Student: Which surface of the target, a phage gp6-like head-tail connector protein from Proteiniclasticum, does this nanobody cover?
Target: MSLKNEPIQYLPMAKDRINVTFSHRDEDIKRMIAEAMVKIRAWVGQIDFDPESDVSDTVGILANEMLLDYVRYKWNGSGQYFMQEHRPAILTLQMEVAKRDKKK
Starting nanobody: QVQLVETGGGLVQTGGSLRLSCKASGRTNIISAVGWFRQAPGKERDFVAKIYWSFGATTYADSVKGRFTISRDNASNMVYLLMNNLKPEDTAVYYCAAQGFSYFGGPEPEAYQYWGQGTQVTVSS

Co-folded model of the target and the binder:
């Protein structure tokens, strides 16, 4: 059974990244994770989110990094700056998605 | 904003082991990955190893695979490079470097925004 694409899979890492140890905001953080998934897919195309991705899955690794930083920006009230400040990272992920899709 | 300090360099015999440490301080929550590079006299900085801060995925240069291990201690903001079975060609200044989230680069030094001052590793015959 796979739980990829489930926001709950990212909750521990997201909380660690933003230095949160309490649980009463967990639903808010999960909503930010879900929003990250939607936004990243809108920017780069159809991808799976799997926190267990390893170096053999470049798209998965980079998607994980982008998701965590998106949550950090939203948590800090800076979401409006994310796309502008990550334009090179978004381009790189778009290129990796295109490479993956051409292998078929 | 991010400071990196390497320690643990020194003189070691061929076949020996050494563990380098990199302490990150400052705004460490903007770090996506930490890498080790090395530079021999008269040479360019060469990629050695990289670890992703949150997810723990690692990448190694072919020349060190199986001999070197990169790791991170979450509690202390430390990154380590354990170097086993050292050879004279491993002699270099070793640099710790950190990469942010805005640019996803590969092994090139230009993908890293923060650098330490380096620590000398010398492997004698």
């Amino acid at each position: 059974m796979s739980l990829k694409n489930e926001p709950i899979q990212y909750l521990p890492m997201a909380k660690d990244r933003i230095n949160v140890t309490f649980s009463h905001r967990d639903e808010d953080i999960k909503r930010m994770i879900a929003e990250a998934m939607v936004k990243i897919r809108a920017w780069v195309g159809q991808i799976d989110f799997d926190p267990e991705s390893d170096v053999s899955d470049t798209v998965g690794i980079l998607a994980n990094e982008m998701l965590l930083d998106y949550v950090r920006y939203k948590w800090n009230g800076s979401g409006q700056y994310f796309m502008q400040e990550h334009r090179p990272a978004i381009l790189t992920l778009q290129m990796e998605v295109a490479k993956r899709d051409k292998k078929k | 904003q991010v400071q990196l300090v390497e320690t643990g360099g020194g003189l070691v015999q061929t076949g020996g082991s050494l563990r380098l440490s990199c302490k990150a301080s400052g705004r460490t929550n903007i770090i996506s990955a930490v890498g080790w590079f090395r530079q021999a006299p008269g040479k360019e900085r060469d990629f050695v190893a990289k670890i992703y801060w949150s997810f723990g995925a690692t990448t190694y240069a072919d020349s060190v695979k199986g001999r070197f291990t990169i790791s991170r201690d979450n509690a202390s903001n430390m990154v380590y490079l354990l170097m086993n079975n050292l050879k004279p060609e491993d002699t270099a200044v070793y640099y710790c470097a950190a990469q942010g989230f805005s640019y996803f680069g590969g092994p090139e030094p230009e993908a890293y925004q923060y650098w330490g001052q380096g620590t000398q590793v010398t492997v004698s015959s």

Tutor: A mostly helical patch, with hydrophobic residues such as M13, I61 and L68 beside charged ones such as R17, E65 and E85. Numbering runs sequentially along each chain, without an antibody scheme. All structures and outcomes here are computed, not measured.

Student: Binder A57 in CDR2 rests against target I61, and S102 in CDR3 hydrogen-bonds to the backbone of E85 and A89. Suppose we introduce A57G and S102G?

Tutor: Binding would probably weaken greatly, and the nanobody has no reliable predicted placement. Two glycines may loosen the loops, but neither can be blamed alone.

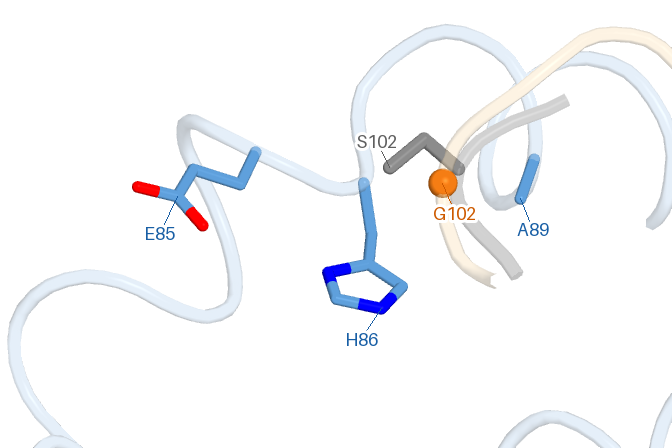
S102G overlaid on the earlier pose near target E85, H86 and A89, with old side chains gray, new ones orange and target residues blue. These views use one predicted model apiece and draw its polar contacts as dashes; a bond that most other predictions lack is treated as absent in the text.

Student: What does W53Y do to affinity? This CDR2 tryptophan only grazes target R17.

Tutor: It is predicted to reduce it, leaving the placement uncertain. So faint a contact doesn't explain that; perhaps the larger ring supports the loop.

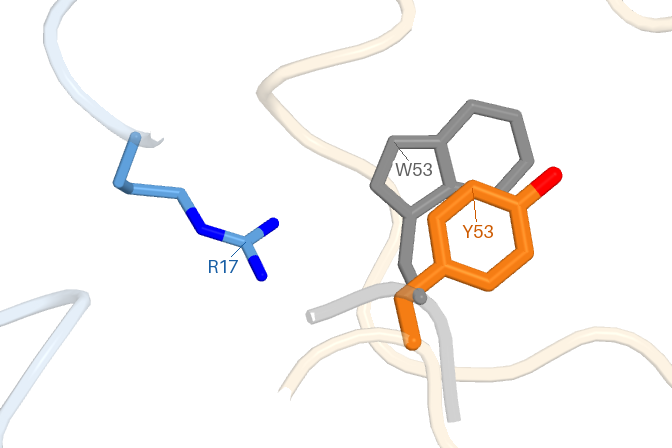
W53Y beside target R17.

Student: Binder R27 in CDR1 lies near target R72. How does R27W affect recognition?

Tutor: Predicted recognition improves, making this the working design. W27 has no consistent target contact, so the gain likely comes from removing repulsion between two positive charges.

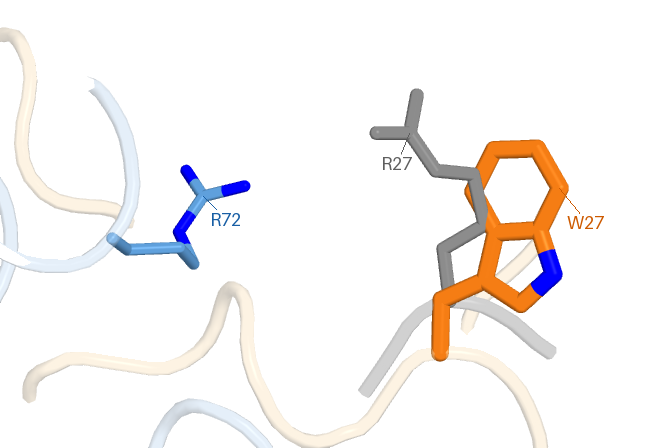
R27W beside target R72.

Student: Also in CDR1, I31 bonds through its backbone to target R17, and S32 hydrogen-bonds to E65. What if we make I31E and S32N?

Tutor: Binding would likely fall sharply, with no dependable pose. Glutamate could disturb the loop, or asparagine could be too long for serine's bond; this step cannot separate them.

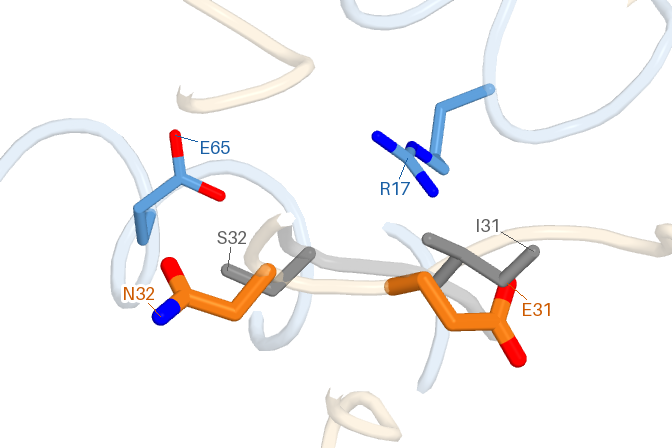
I31E and S32N overlaid on the earlier pose near target R17 and E65.

Student: Binder F55 in CDR2 nestles among target Y10, M13, P51, N64 and L68. What does F55Y do to affinity?

Tutor: It lowers predicted affinity greatly, and no clear pose emerges. This largely hydrophobic pocket may lack room or a partner for the added hydroxyl.

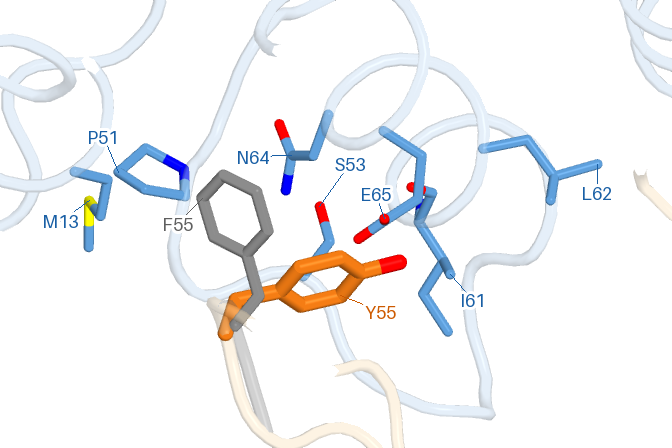
F55Y overlaid on the earlier pose near target M13, P51, I61, N64 and E65.

Student: Returning to binder A57, against target I61, how does A57P affect recognition?

Tutor: Recognition is expected to improve, and the working design takes on this substitution. P57 still touches I61, and its ring may stiffen CDR2 in a suitable shape.

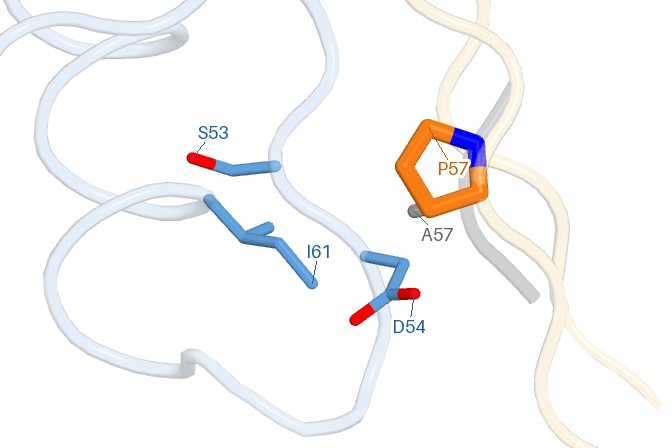
A57P near target S53, D54 and I61.

Student: Binder S54 in CDR2 hydrogen-bonds to target R17, and S102 to the backbone of E85 and A89. Suppose we introduce S54T and S102K?

Tutor: Binding would likely strengthen, and both join the working design. T54 keeps the R17 bond and adds contact with M13 and L68. K102 keeps the A89 backbone bond, lies along E85 and H86, forms a salt bridge with E85 and hydrogen-bonds to Y73. Either substitution, or both, could supply the gain.

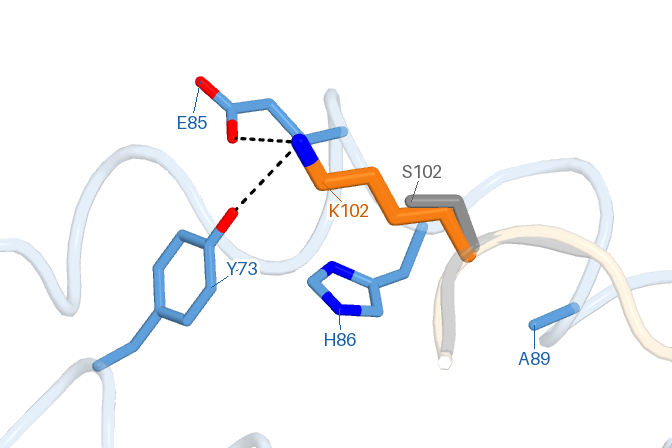
S102K among target Y73, E85, H86 and A89.

Student: The backbone of binder N29 in CDR1 bonds to target R17, while T58 in CDR2 just brushes V55. What do N29Y and T58V do to affinity?

Tutor: Predicted affinity drops steeply, and the pose is unresolved. Tyrosine might distort CDR1, but the loss of threonine's hydroxyl could matter too.

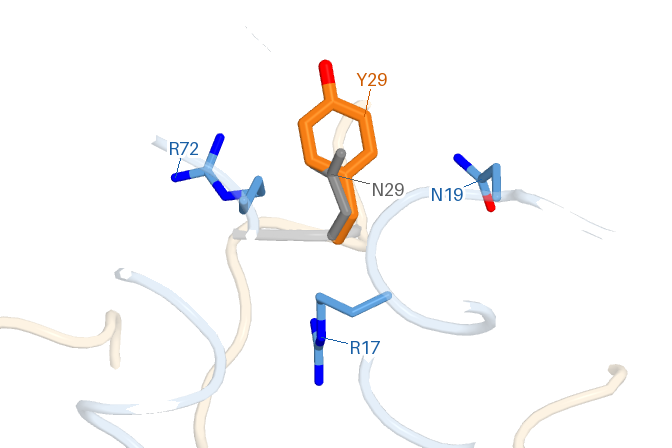
N29Y overlaid on the earlier pose near target R17, N19 and R72.

Student: Binder I30 in CDR1 lightly touches target R17 and R72, and S32 bonds to E65. What becomes of recognition with I30T and S32T?

Tutor: It suffers badly in the prediction, with no trustworthy placement. Threonine retains a hydroxyl at 32, but its methyl may crowd the site. Alternatively, the loop may need the hydrophobic I30.

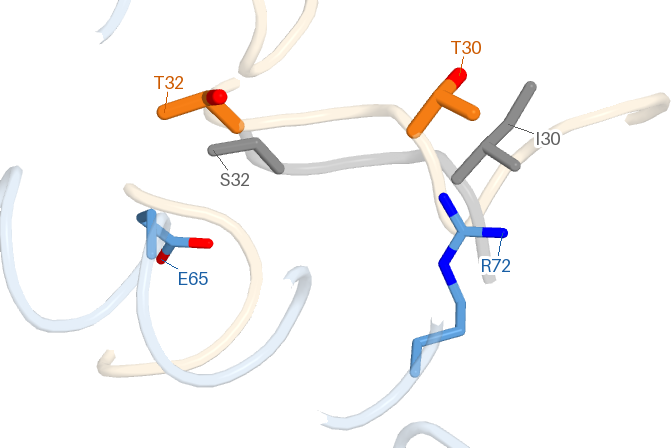
I30T and S32T near target E65 and R72.

Student: Suppose we make F55W and K102R? Binder F55 fills the pocket by target M13, and K102 engages Y73, E85, H86 and A89.

Tutor: Binding would probably weaken. R102 keeps all of lysine's contacts. W55 gives up Y10, P51 and L68, gaining S53, I61 and a hydrogen bond to E65. Binder T54 shifts from M13 toward R17, and T28 and I31 lose their backbone bonds to R17. This suggests the larger ring displaces the loops, though the two substitutions are not separated.

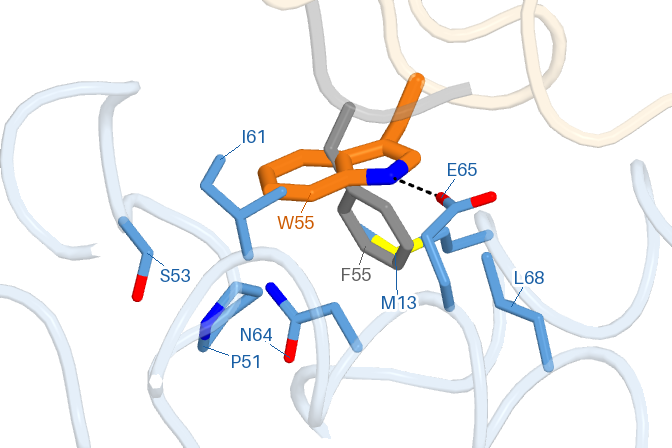
F55W near target M13, P51, S53, I61, N64, E65 and L68.

Student: Binder Y52 in CDR2 lies against target I61 and E65. What does Y52K do to affinity?

Tutor: It cuts predicted affinity heavily, with no settled pose. Lysine could in principle pair with E65, but probably cannot replace a broad ring covering I61.

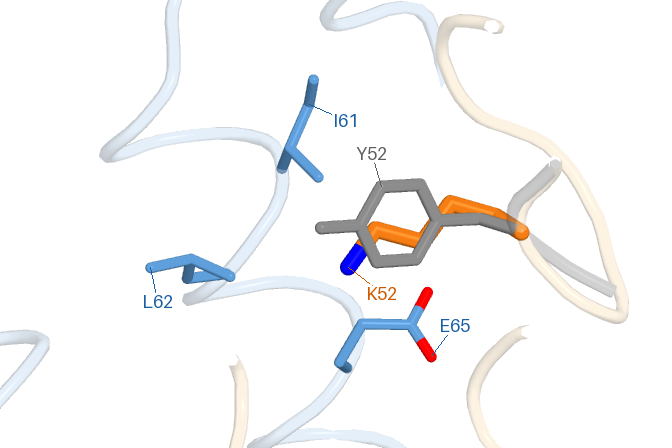
Y52K overlaid on the earlier pose near target I61, L62 and E65.

Student: How does K102G affect recognition, given the lysine's contacts with target Y73, E85, H86 and A89?

Tutor: Modelled recognition suffers greatly. G102 retains only the A89 backbone bond, and binder T28 loses its bond to R17. The lysine side chain therefore seems to contribute substantially.

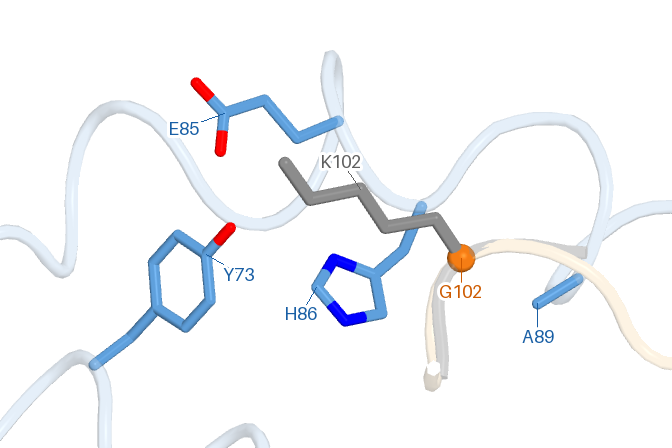
K102G near target Y73, E85, H86 and A89.

Student: And if that same lysine, paired with target E85, undergoes K102L?

Tutor: Binding would likely be much weaker. L102 touches E65, M66 and H86, but the salt bridge and the bonds to Y73 and A89 disappear. Hydrophobic bulk apparently cannot replace those polar interactions.

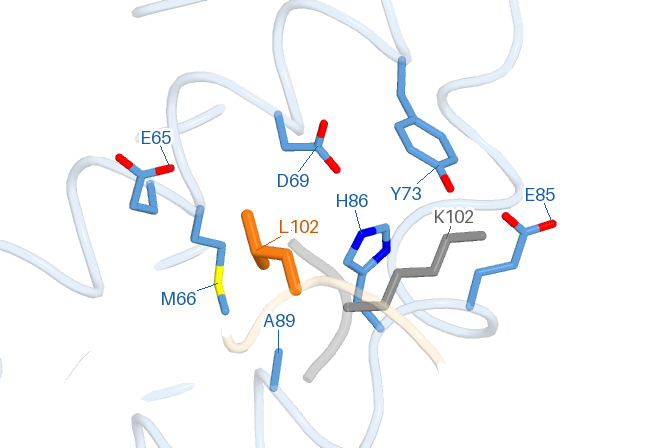
K102L near target E65, M66, Y73, E85, H86 and A89.

Student: Binder T54 touches target M13 and L68 and hydrogen-bonds to R17. What does T54V do to affinity?

Tutor: Expected affinity falls a long way. Valine has nearly the same shape and keeps both hydrophobic contacts, but loses the R17 bond, pointing to the hydroxyl as the important feature.

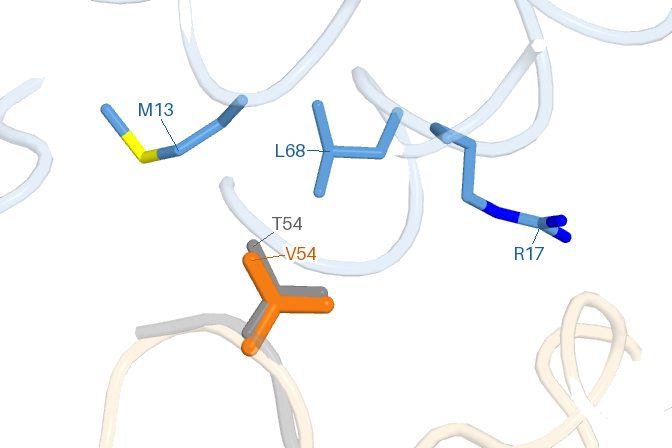
T54V among target M13, R17 and L68.

Student: With binder S32 bonded to target E65 and F55 in its pocket, how do S32N and F55Y together affect recognition?

Tutor: Predicted recognition is far poorer, and the pose uncertain. F55Y alone had a similar effect earlier, so this says little about S32N.

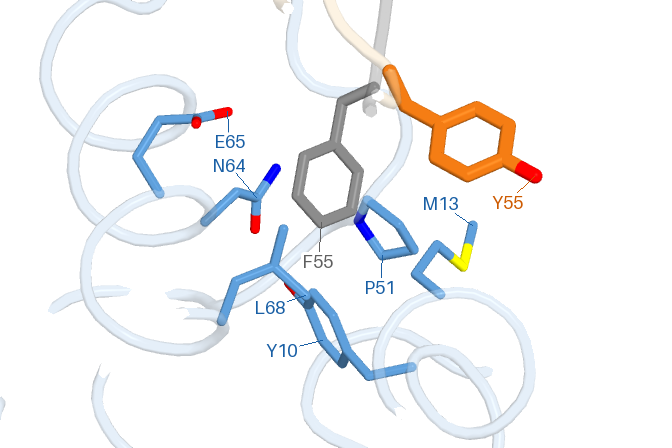
F55Y overlaid on the earlier pose near target Y10, M13, P51, N64, E65 and L68.

Student: Binder F101 in CDR3 rests against target R17, E65 and D69. Suppose we introduce F101K?

Tutor: Binding would probably weaken greatly, with no reliable placement. Despite two acidic neighbours, the site seems to suit a flat ring, and R17 may repel lysine.

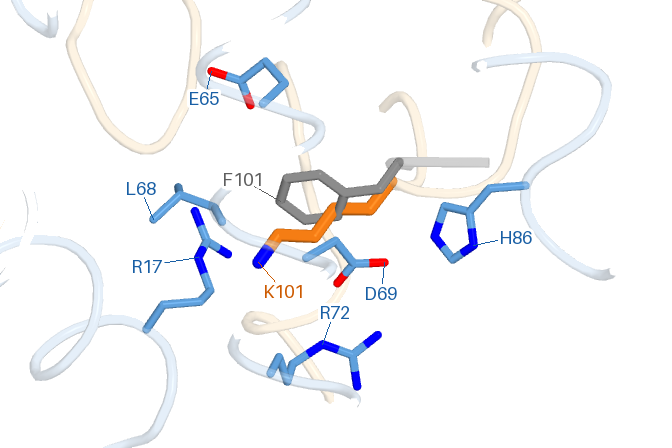
F101K overlaid on the earlier pose near target R17, E65, D69 and R72.

Student: Which design comes out best overall?

Tutor: The one carrying R27W, S54T, A57P and S102K. It has a confidently modelled interface and is predicted to bind far better than the start.
Its sequence is: QVQLVETGGGLVQTGGSLRLSCKASGWTNIISAVGWFRQAPGKERDFVAKIYWTFGPTTYADSVKGRFTISRDNASNMVYLLMNNLKPEDTAVYYCAAQGFKYFGGPEPEAYQYWGQGTQVTVSS

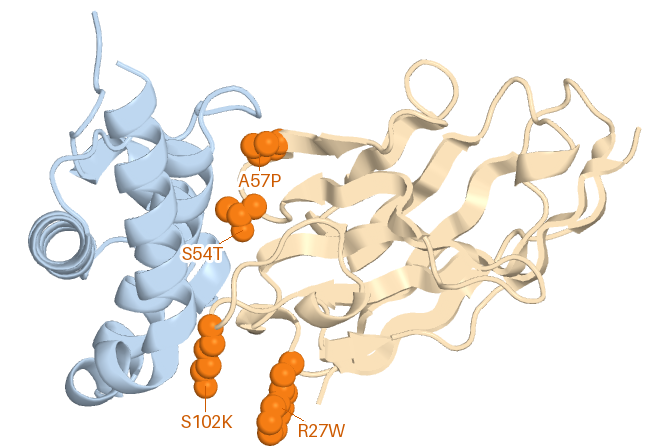
The final complex, with the target pale blue, the binder pale orange and the changed side chains as orange spheres.

Student: What does this target want from a binder?

Tutor: The predictions favor phenylalanine at binder 55 for the pocket around target M13 and L68, with aromatic rings at 52 over I61 and at 101 beside R17. Binder F104 covers L62, M66 and A89, though it is never varied. They favor threonine at 54 for its hydroxyl toward R17, lysine at 102 to reach E85 and Y73, and proline at 57 against I61. W53 is best kept, as are CDR1's backbone bonds to R17 and S32's bond to E65, although those CDR1 positions change only in paired substitutions.

They disfavor a positive charge at binder 27 near target R72, anything larger than phenylalanine at 55, lysine in place of the rings at 52 or 101, and stripping the polar groups from 54 or 102.